Designing an antibody Fv against a YbjN domain-containing protein

A phenylalanine on a β-strand is the landmark of this site on the YbjN domain-containing protein from Avibacterium. It belongs to a largely hydrophobic surface, with charged residues nearby.

Target sequence: MSNQYTAIELKETLLDQGYREVYIFNEDLVVVKAYGRTYLLGLYPDGDIQILYMLKENSPFSLSKINELNSDYRNASFFTGKDDENTLIVQFTITGLGEKLTPRKVVEGLERADAILRSVDFDDLLD

Starting antibody: VH: EVQLVESGGGLVQPGGSLRLSCAASGFTFSGPAMHWVRQAPGKGLEWVAAINPSTGATYYADSVKGRFTISADTSKNTAYLQMNSLRAEDTAVYYCSRLQFGYVREVWGQGTLVTVSS VL: DIQMTQSPSSLSASVGDRVTITCRASQDITYELAWYQQKPGKAPKLLIYSADILASGVPSRFSGSRSGTDFTLTISSLQPEDFATYYCQQTYSYPRTFGQGTKVEIK

Structure prediction before any mutation:
């Protein structure tokens, strides 16, 4: 028995939970448009779900300010894109710790991701 | 660094067989689905097959069903495309691709040429 | 199978022009469509997924949109490095299918 959601199972789960815009990119990635943002949900073989938010700016993000910001959050990571300092990636991981994530835990993960993002002053992170 | 390398292409006669390999490096999980996409000389892209290594699920284009078999060896981080009963219209460059977690980008190999000719 | 019909098959444009490429699906695929760029002798590169989301490392002059079963790739100000062939691909169901491609040539 796999703890991994399939992409279609996750889509159906989120639609059942009241999300309106859930789209499959491939077997491993589901897109959720909610809370005024676009979230990318990566499906890991061990059942973990990684939530990603990507913000592109016209100027580079400060690595030193990002490093300071990372100390403030125990369940979020902030980093720039690969060879692209104008893109900020924010990563949240929902860990089942050997158990399949319940629909409620997936929703709580998205709600917490939204709350964290609303607390961040992204303009302050620019160089 | 994440990398995909295709191998196993070459010249083969109609009705023959060939096995392509797509070796992944820099990936730490038996992870995302692996896809094969081909492109005949001077033509557009055609999706060929996919496998989810975690579930073993496989999918094929109608043009190759029953002739091609996709498989994966997760211990070697390698996907394979077994191509049987080859036809002239299978002549193409074959690419493999998969998602890179963490940055949400697709990684593609350089391609391997298969020529089916009498 | 879902057929993707792409237009135009080719176009010529000058640096700085706004370029628009259209792709039509034979059935509703929601937003489950990707755009790829391919330069001669190279593997394809993902530009846009889910109809309107830029892939990592893709310049902001690229954008995508959906109107029903019609999908549009737009390059707001064409650059010399944008000379390439562009493909749409539906990601709604298997088998995945590509459009026929649009070759963009710089005048």
């Amino acid at each position: 028995m796999s703890n991994q959601y399939t992409a279609i199972e996750l889509k159906e789960t989120l639609l059942d939970q009241g999300y309106r815009e859930v789209y499959i990119f491939n077997e491993d990635l589901v897109v959720v448009k909610a809370y005024g943002r676009t979230y990318l949900l990566g499906l890991y073989p061990d059942g973990d779900i990684q939530i990603l938010y990507m913000l592109k700016e016209n100027s580079p993000f400060s690595l030193s300010k990002i490093n300071e910001l990372n100390s403030d959050y125990r369940n979020a990571s902030f980093f720039t894109g690969k060879d692209d300092e104008n893109t900020l990636i924010v990563q949240f991981t929902i860990t089942g710790l050997g158990e399949k994530l319940t629909p409620r835990k997936v929703v709580e993960g998205l709600e917490r991701a939204d709350a964290i993002l609303r607390s961040v002053d992204f303009d302050d992170l620019l160089d | 660094e994440v990398q995909l390398v295709e191998s196993g292409g070459g010249l083969v006669q109609p009705g023959g067989s060939l096995r392509l390999s797509c070796a992944a490096s820099g990936f730490t999980f038996s992870g995302p689905a692996m896809h094969w996409v081909r492109q005949a000389p001077g033509k557009g892209l055609e999706w060929v097959a996919a496998i989810n290594p975690s579930t073993g699920a496989t999918y094929y284009a109608d043009s190759v069903k029953g002739r091609f078999t996709i498989s994966a060896d997760t211990s070697k981080n390698t996907a394979y495309l077994q191509m049987n009963s080859l036809r002239a219209e299978d002549t193409a460059v074959y690419y493999c691709s998969r998602l890179q977690f963490g940055y949400v980008r697709e990684v593609w190999g350089q391609g391997t040429l298969v020529t089916v000719s009498s | 199978d879902i057929q993707m019909t792409q237009s135009p098959s080719s176009l010529s444009a000058s640096v700085g022009d706004r370029v628009t490429i259209t792709c039509r699906a034979s059935q509703d695929i929601t937003y489950e469509l990707a755009w790829y760029q391919q330069k001669p002798g190279k593997a394809p590169k993902l530009l846009i997924y889910s109809a309107d989301i830029l892939a990592s490392g893709v310049p902001s002059r690229f954008s995508g949109s959906r109107s029903g079963t019609d999908f549009t790739l737009t390059i707001s100000s064409l650059q010399p490095e944008d000379f390439a062939t562009y493909y749409c691909q539906q990601t709604y169901s298997y088998p995945r299918t590509f459009g026929q491609g649009t070759k963009v040539e710089i005048k």

The structures are computer models, and every outcome is a prediction drawn from the modeled interface, not a measurement. Antibody residues carry H: for the heavy chain or L: for the light chain, and unprefixed residues belong to the target. Numbering runs sequentially along each chain.

The phenylalanine is Phe25, and at the start it meets L:Leu46, L:Tyr49 and L:Thr91. CDR-H3 reaches across Leu29, Leu40, Tyr44 and Phe79, while L:Glu32 and L:Asp52 form salt bridges with Lys11 and Lys33, respectively. Each mutant is built on the incumbent, the best design so far, and compared with it.

1. The swaps H:P32L, H:S54L, L:I53L and L:T91I together reduce predicted binding. H:Leu32 presses against Asp28, and H:Leu54 reaches Gln4 as well as Pro45. L:Leu53 keeps Thr38 but loses Val31, while L:Ile91 stays on Phe25. Placing leucines against polar residues while giving up a hydrophobic contact may be a poor trade, though no single swap can be blamed. The starting design remains the incumbent.

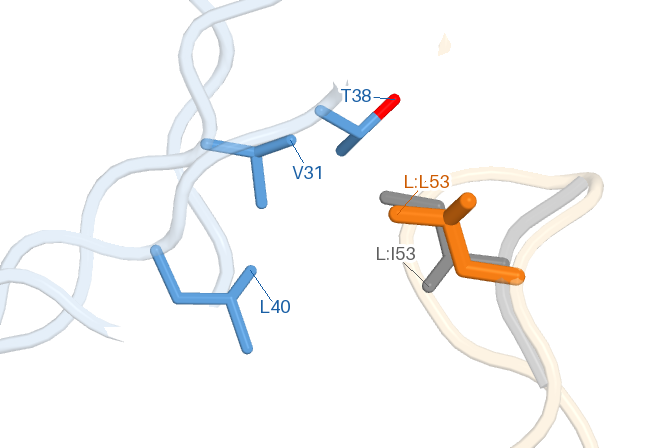
The L:I53L swap beside Val31, Thr38 and Leu40, with the old side chain in gray, the new one in orange and target residues in blue. Only one of the repeated predictions is pictured each time, with dashes for its possible hydrogen bonds; only those that persist from model to model count as bonds in the text.

2. With H:G102K in CDR-H3, predicted binding is improved. The glycine only grazes the strands around Phe79, whereas lysine lies against that ring, probably using the hydrocarbon part of its long side chain. Elsewhere, H:Phe101 gains Leu40 and Leu41, and H:Asn52 forms a hydrogen bond to Gln4. This mutant becomes the incumbent.

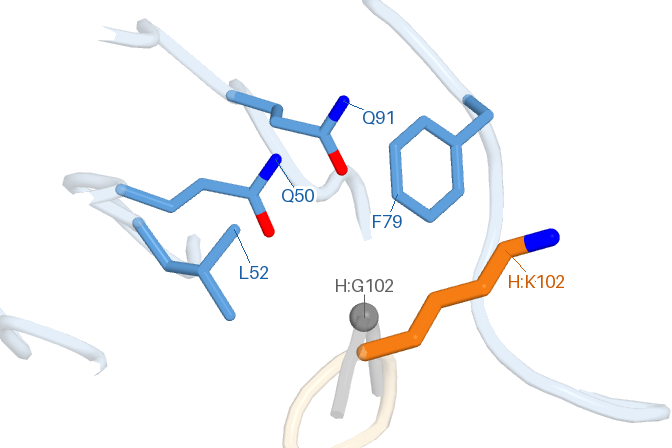
H:G102K with Gln50, Leu52, Phe79 and Gln91.

3. Pairing H:S54N with L:T91G leaves predicted binding essentially unchanged. In CDR-H2, the asparagine loosens the contact that serine has with Pro45. In CDR-L3, glycine gives up both Phe25 and the hydrogen bond that the incumbent's threonine makes to the Ile24 backbone. New contacts from H:Asn52 and H:Tyr59 to Glu27 may compensate. Neither swap is kept.

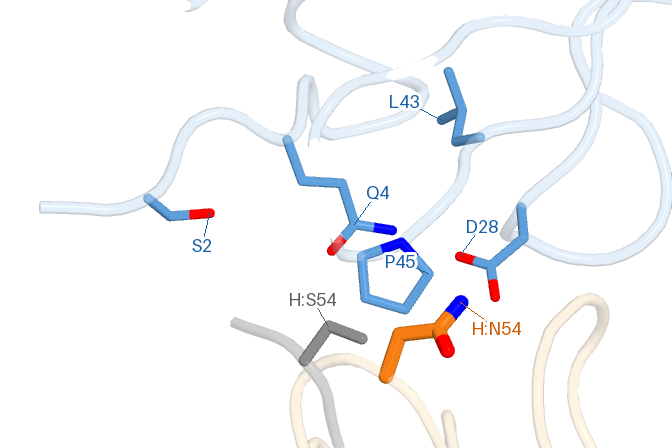
H:S54N near Gln4, Leu43 and Pro45.

4. The CDR-H3 mutant H:F101R underperforms in silico. The phenylalanine occupies a broad patch that includes Leu29, Leu40, Tyr44 and Leu52. Arginine keeps Tyr44 and finds a salt bridge to Asp28 and a hydrogen bond to the Leu43 backbone, but it leaves the leucines. The new polar bonds apparently do not repay the lost hydrophobic burial, and the incumbent stands.

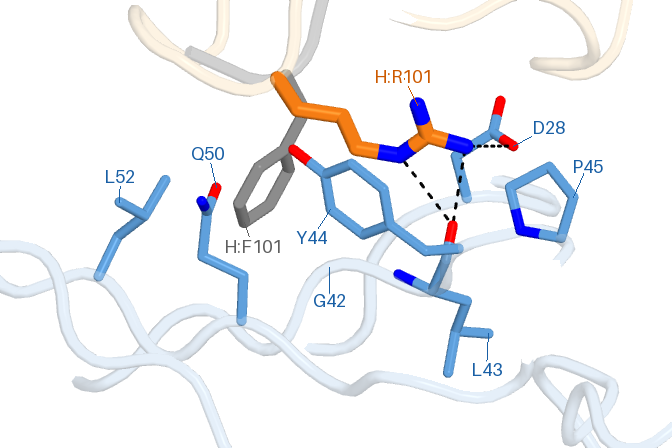
H:F101R among Asp28, Leu43, Tyr44 and Leu52.

5. For H:P32Y in CDR-H1, the predicted effect is negative. Tyrosine, like proline, only brushes Asp28, so its ring adds little directly. Around it, H:Phe29 loses Tyr44, and both H:Leu99 and H:Phe101 lose Leu29, while contacts appear at Phe25 and Asn26. The bulky ring may unsettle the neighboring loops. The swap is dropped.

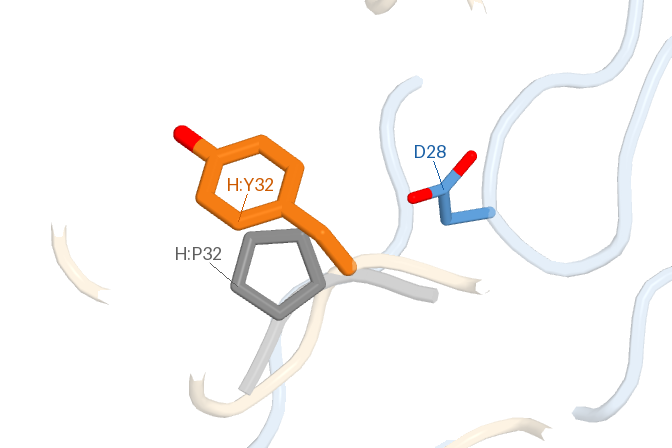
H:P32Y next to Asp28.

6. Making L:R96L in CDR-L3 gives a mutant that ranks worse. The arginine lightly touches Ile24, Phe25 and Asn26, while leucine has no lasting contact with the target. L:Ile53 also slips off Val31. These small changes do not clearly explain the result, and the incumbent keeps its arginine.

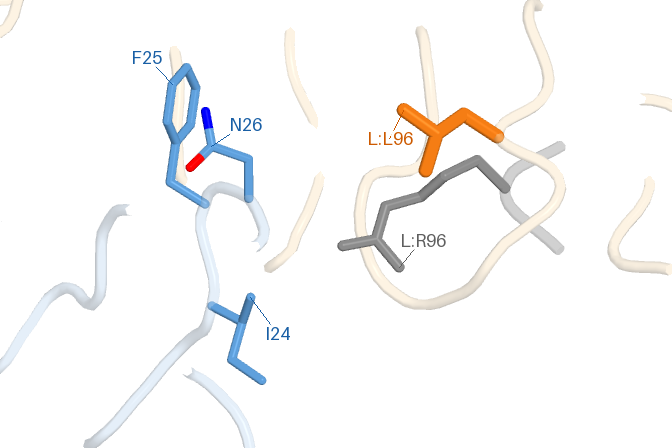
L:R96L with Ile24, Phe25 and Asn26.

7. The framework swap L:Y49D sharply reduces predicted binding. In the incumbent, the tyrosine rests on Phe25, Val31 and Leu40. The mutant cannot be placed reliably on the target, so its contacts are unknown. A short, charged side chain would probably leave this hydrophobic patch poorly covered and be costly to strip of water. It is not carried forward.

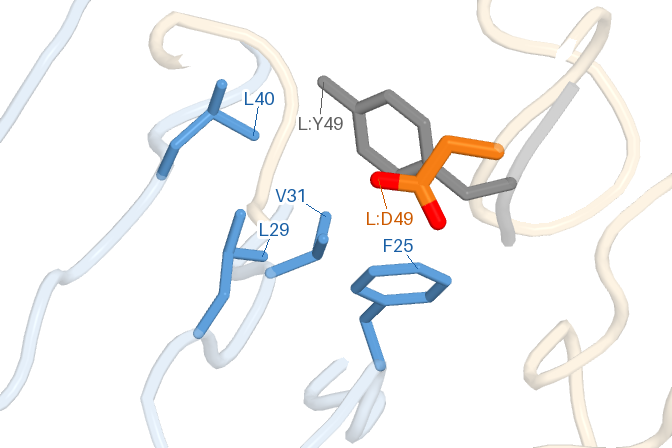
L:Y49D laid onto the incumbent's pose, with Phe25, Leu29, Val31 and Leu40.

8. After H:Y59K in CDR-H2, predicted binding is about the same. Tyrosine leans on Glu27, whereas lysine hardly reaches it and forms no salt bridge. H:Phe101 also loses Leu40. Opposite charges need not pair just because they are near each other, particularly when water can satisfy both. The incumbent is retained.

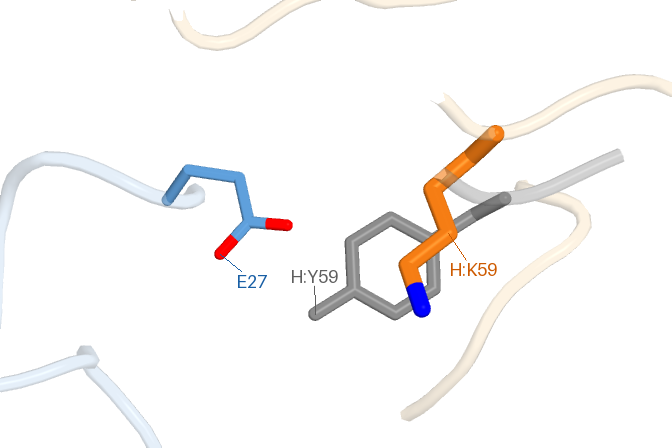
H:Y59K beside Glu27.

9. The framework mutant L:Y49K ranks far worse. It removes the ring that covers Phe25, Val31 and Leu40, and the model offers no trustworthy binding arrangement from which to read new contacts. Since both charges fare badly here, the likely problem is replacing an aromatic surface with a charged group of either sign. Tyrosine stays.

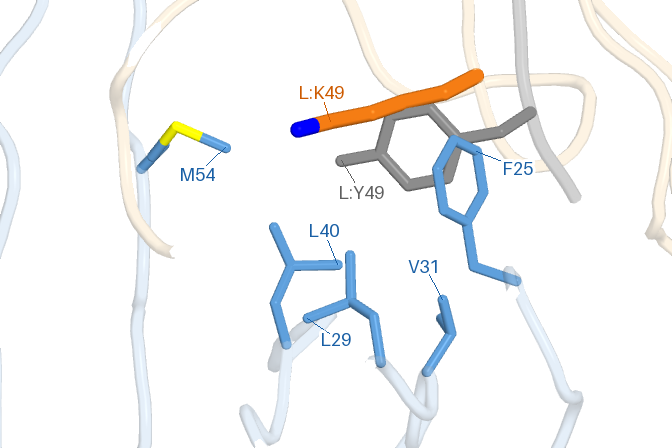
L:Y49K with Phe25, Leu29, Val31, Leu40 and Met54.

10. With L:E32Y in CDR-L1, the predicted effect is strongly negative. Tyrosine preserves the contacts with Tyr23 and Ile24, including the hydrogen bond to the Ile24 backbone, but the salt bridge to Lys11 becomes an ordinary hydrogen bond. L:Thr91 also loses its own bond to Ile24. With so much local packing intact, the missing charge pair is a plausible cause. The swap is discarded.

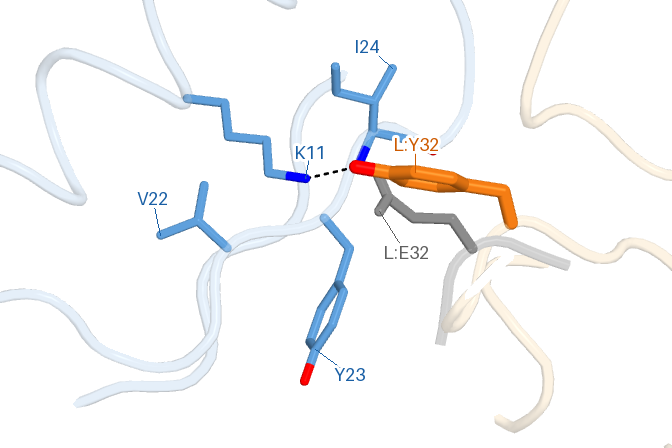
L:E32Y near Lys11, Tyr23 and Ile24.

11. Combining L:Y31N, L:E32Y, L:T91A and L:R96G yields a mutant that underperforms in silico. L:Asn31 still meets Tyr23, but L:Tyr32 again replaces the Lys11 salt bridge with a hydrogen bond. L:Ala91 holds Phe25 without bonding to Ile24, and L:Gly96 makes no stable contact. A new salt bridge from H:Glu1 to Lys82 may help explain why the setback is smaller than for L:E32Y alone. The incumbent holds.

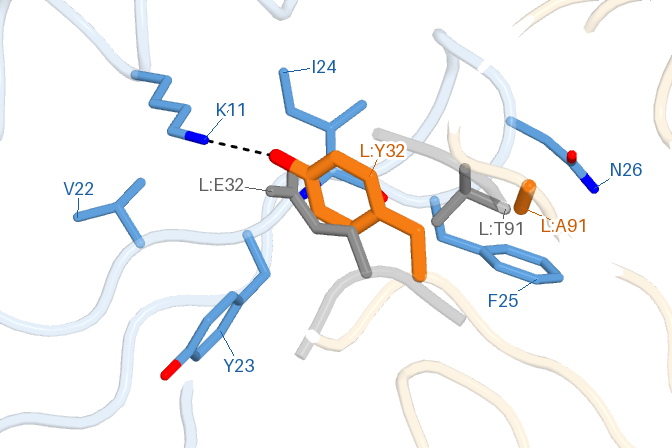
L:E32Y and L:T91A with Lys11, Tyr23, Ile24 and Phe25.

12. When L:Y31F and L:E32D are made together, predicted binding is reduced. Phenylalanine sits on Tyr23 as tyrosine does. Aspartate retains the bond to the Ile24 backbone but loses the Lys11 salt bridge and the packing against Tyr23 and Ile24. It is one methylene shorter than glutamate, which suggests that reach matters along with charge, although the two swaps are not separated. Both are set aside.

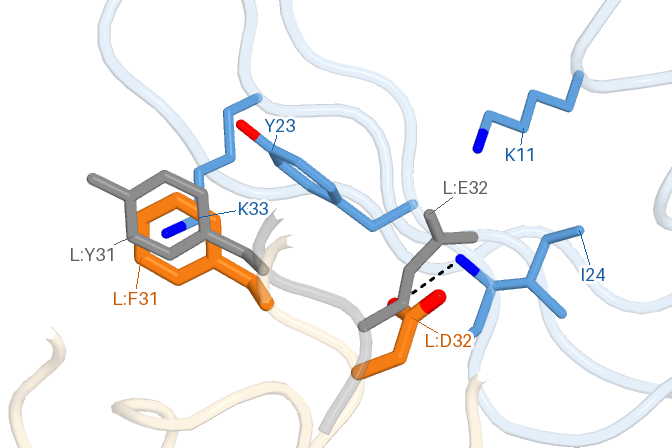
L:E32D and L:Y31F with Lys11, Tyr23, Ile24 and Lys33.

13. The CDR-H3 mutant H:Y103H ranks about level with the incumbent. Histidine maintains the contacts with Gly81, Lys82 and Ile89 and loses the one with Phe79. A smaller ring seems sufficient here, perhaps because H:Lys102 still covers Phe79. With no predicted gain, the swap is not adopted.

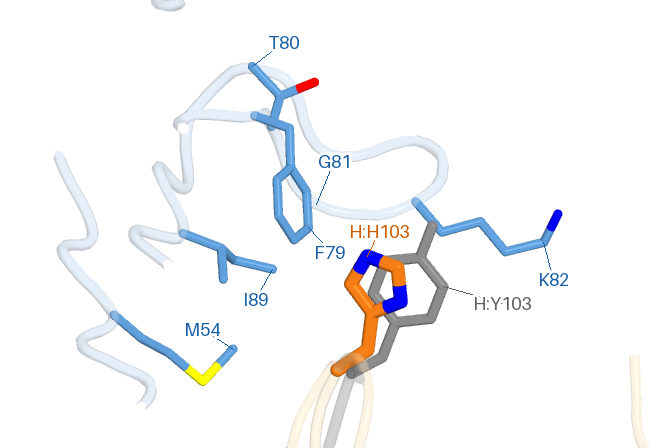
H:Y103H among Phe79, Gly81, Lys82 and Ile89.

14. A mutant carrying H:P32Q and L:Y31N outperforms the incumbent in silico. Glutamine skims Asp28, as proline does, and now also Pro45, while asparagine preserves the contact with Tyr23. The larger changes are in CDR-H3, where H:Phe101 trades Leu29, Leu40 and Leu41 for Asp28, H:Val104 picks up Leu29, and H:Arg105 meets Lys82. The benefit may therefore be indirect, and it cannot be assigned to either swap. Both pass into the new incumbent.

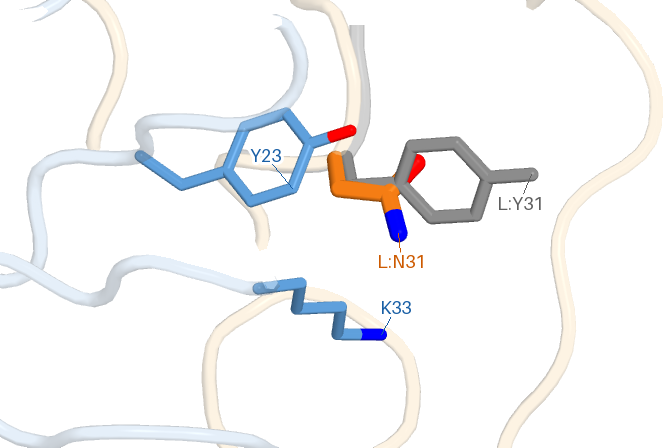
L:Y31N beside Tyr23 and Lys33.

15. With L:T91V in CDR-L3, the design ranks worse. Valine has nearly the shape of threonine but lacks its hydroxyl. It loses the hydrogen bond to the Ile24 backbone and only grazes Phe25. Glycine loses that bond too, with no net cost alongside H:S54N, so part of the penalty may come from putting a branched, nonpolar group beside a polar backbone. Threonine is kept.

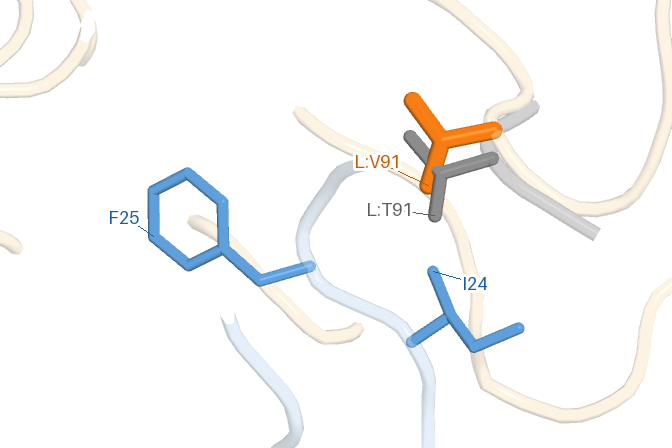
L:T91V next to Ile24 and Phe25.

16. The swaps H:F29N, H:A57S, H:F101L and H:E106L together improve predicted binding. H:Asn29 stays on Tyr44, and neither H:Ala57 nor H:Ser57 engages the target consistently. H:Leu101 keeps Asp28 and Tyr44, releases Gly42 and Leu43, and adds a backbone hydrogen bond to Gln50. H:Leu106 replaces a charged side chain against Phe25 with a nonpolar one, plausibly a better match for the ring. The credit belongs to the group, and all four swaps are carried forward.

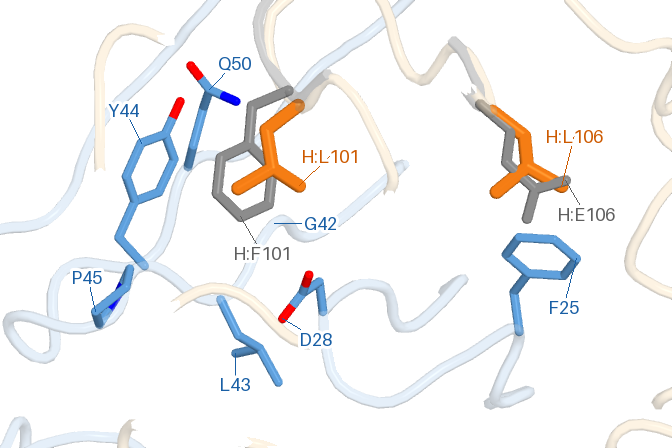
H:F101L and H:E106L with Phe25, Asp28, Tyr44 and Gln50.

This last mutant is the best design overall, and its predicted binding is far better than that of the start. It carries H:F29N, H:P32Q, H:A57S, H:F101L, H:G102K, H:E106L and L:Y31N. Its interface is modeled with confidence, and in that model H:Gln32 forms a hydrogen bond to Asp28.

Final antibody: VH: EVQLVESGGGLVQPGGSLRLSCAASGFTNSGQAMHWVRQAPGKGLEWVAAINPSTGSTYYADSVKGRFTISADTSKNTAYLQMNSLRAEDTAVYYCSRLQLKYVRLVWGQGTLVTVSS VL: DIQMTQSPSSLSASVGDRVTITCRASQDITNELAWYQQKPGKAPKLLIYSADILASGVPSRFSGSRSGTDFTLTISSLQPEDFATYYCQQTYSYPRTFGQGTKVEIK

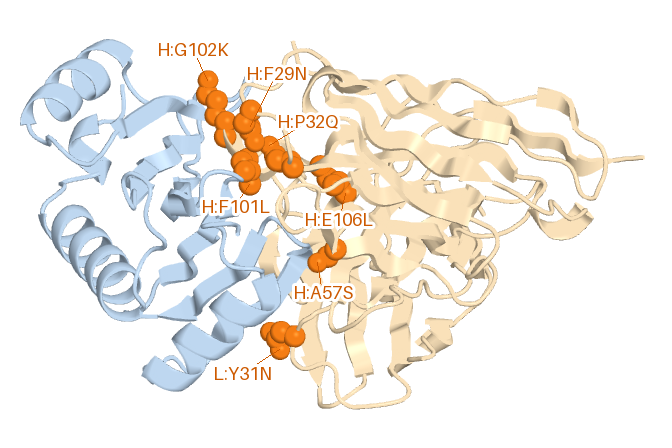
The whole final complex, with the target in pale blue, the antibody in pale orange and the side chains that differ from the start as orange spheres.

Against this target, the predictions favor nonpolar cover for Phe25, Leu29, Val31 and Leu40. The aromatic ring of L:Tyr49 is the clearest requirement, accompanied in the final model by L:Leu46, H:Leu99, H:Val104 and H:Leu106. They also favor glutamate at L:32, which has both the charge and the length to pair with Lys11, and threonine over valine at L:91, beside the Ile24 backbone.

In the heavy chain, the predictions favor a hydrophobic residue at H:101 near Tyr44, lysine over glycine at H:102 against Phe79, and either tyrosine or histidine at H:103. Glutamine at H:32, asparagine at L:31 and leucine at H:106 are supported only in combination with other swaps. The changes to avoid, on this computed evidence, are a charge at L:49, loss of the Lys11 salt bridge, arginine at H:101, tyrosine at H:32 and leucine at L:96.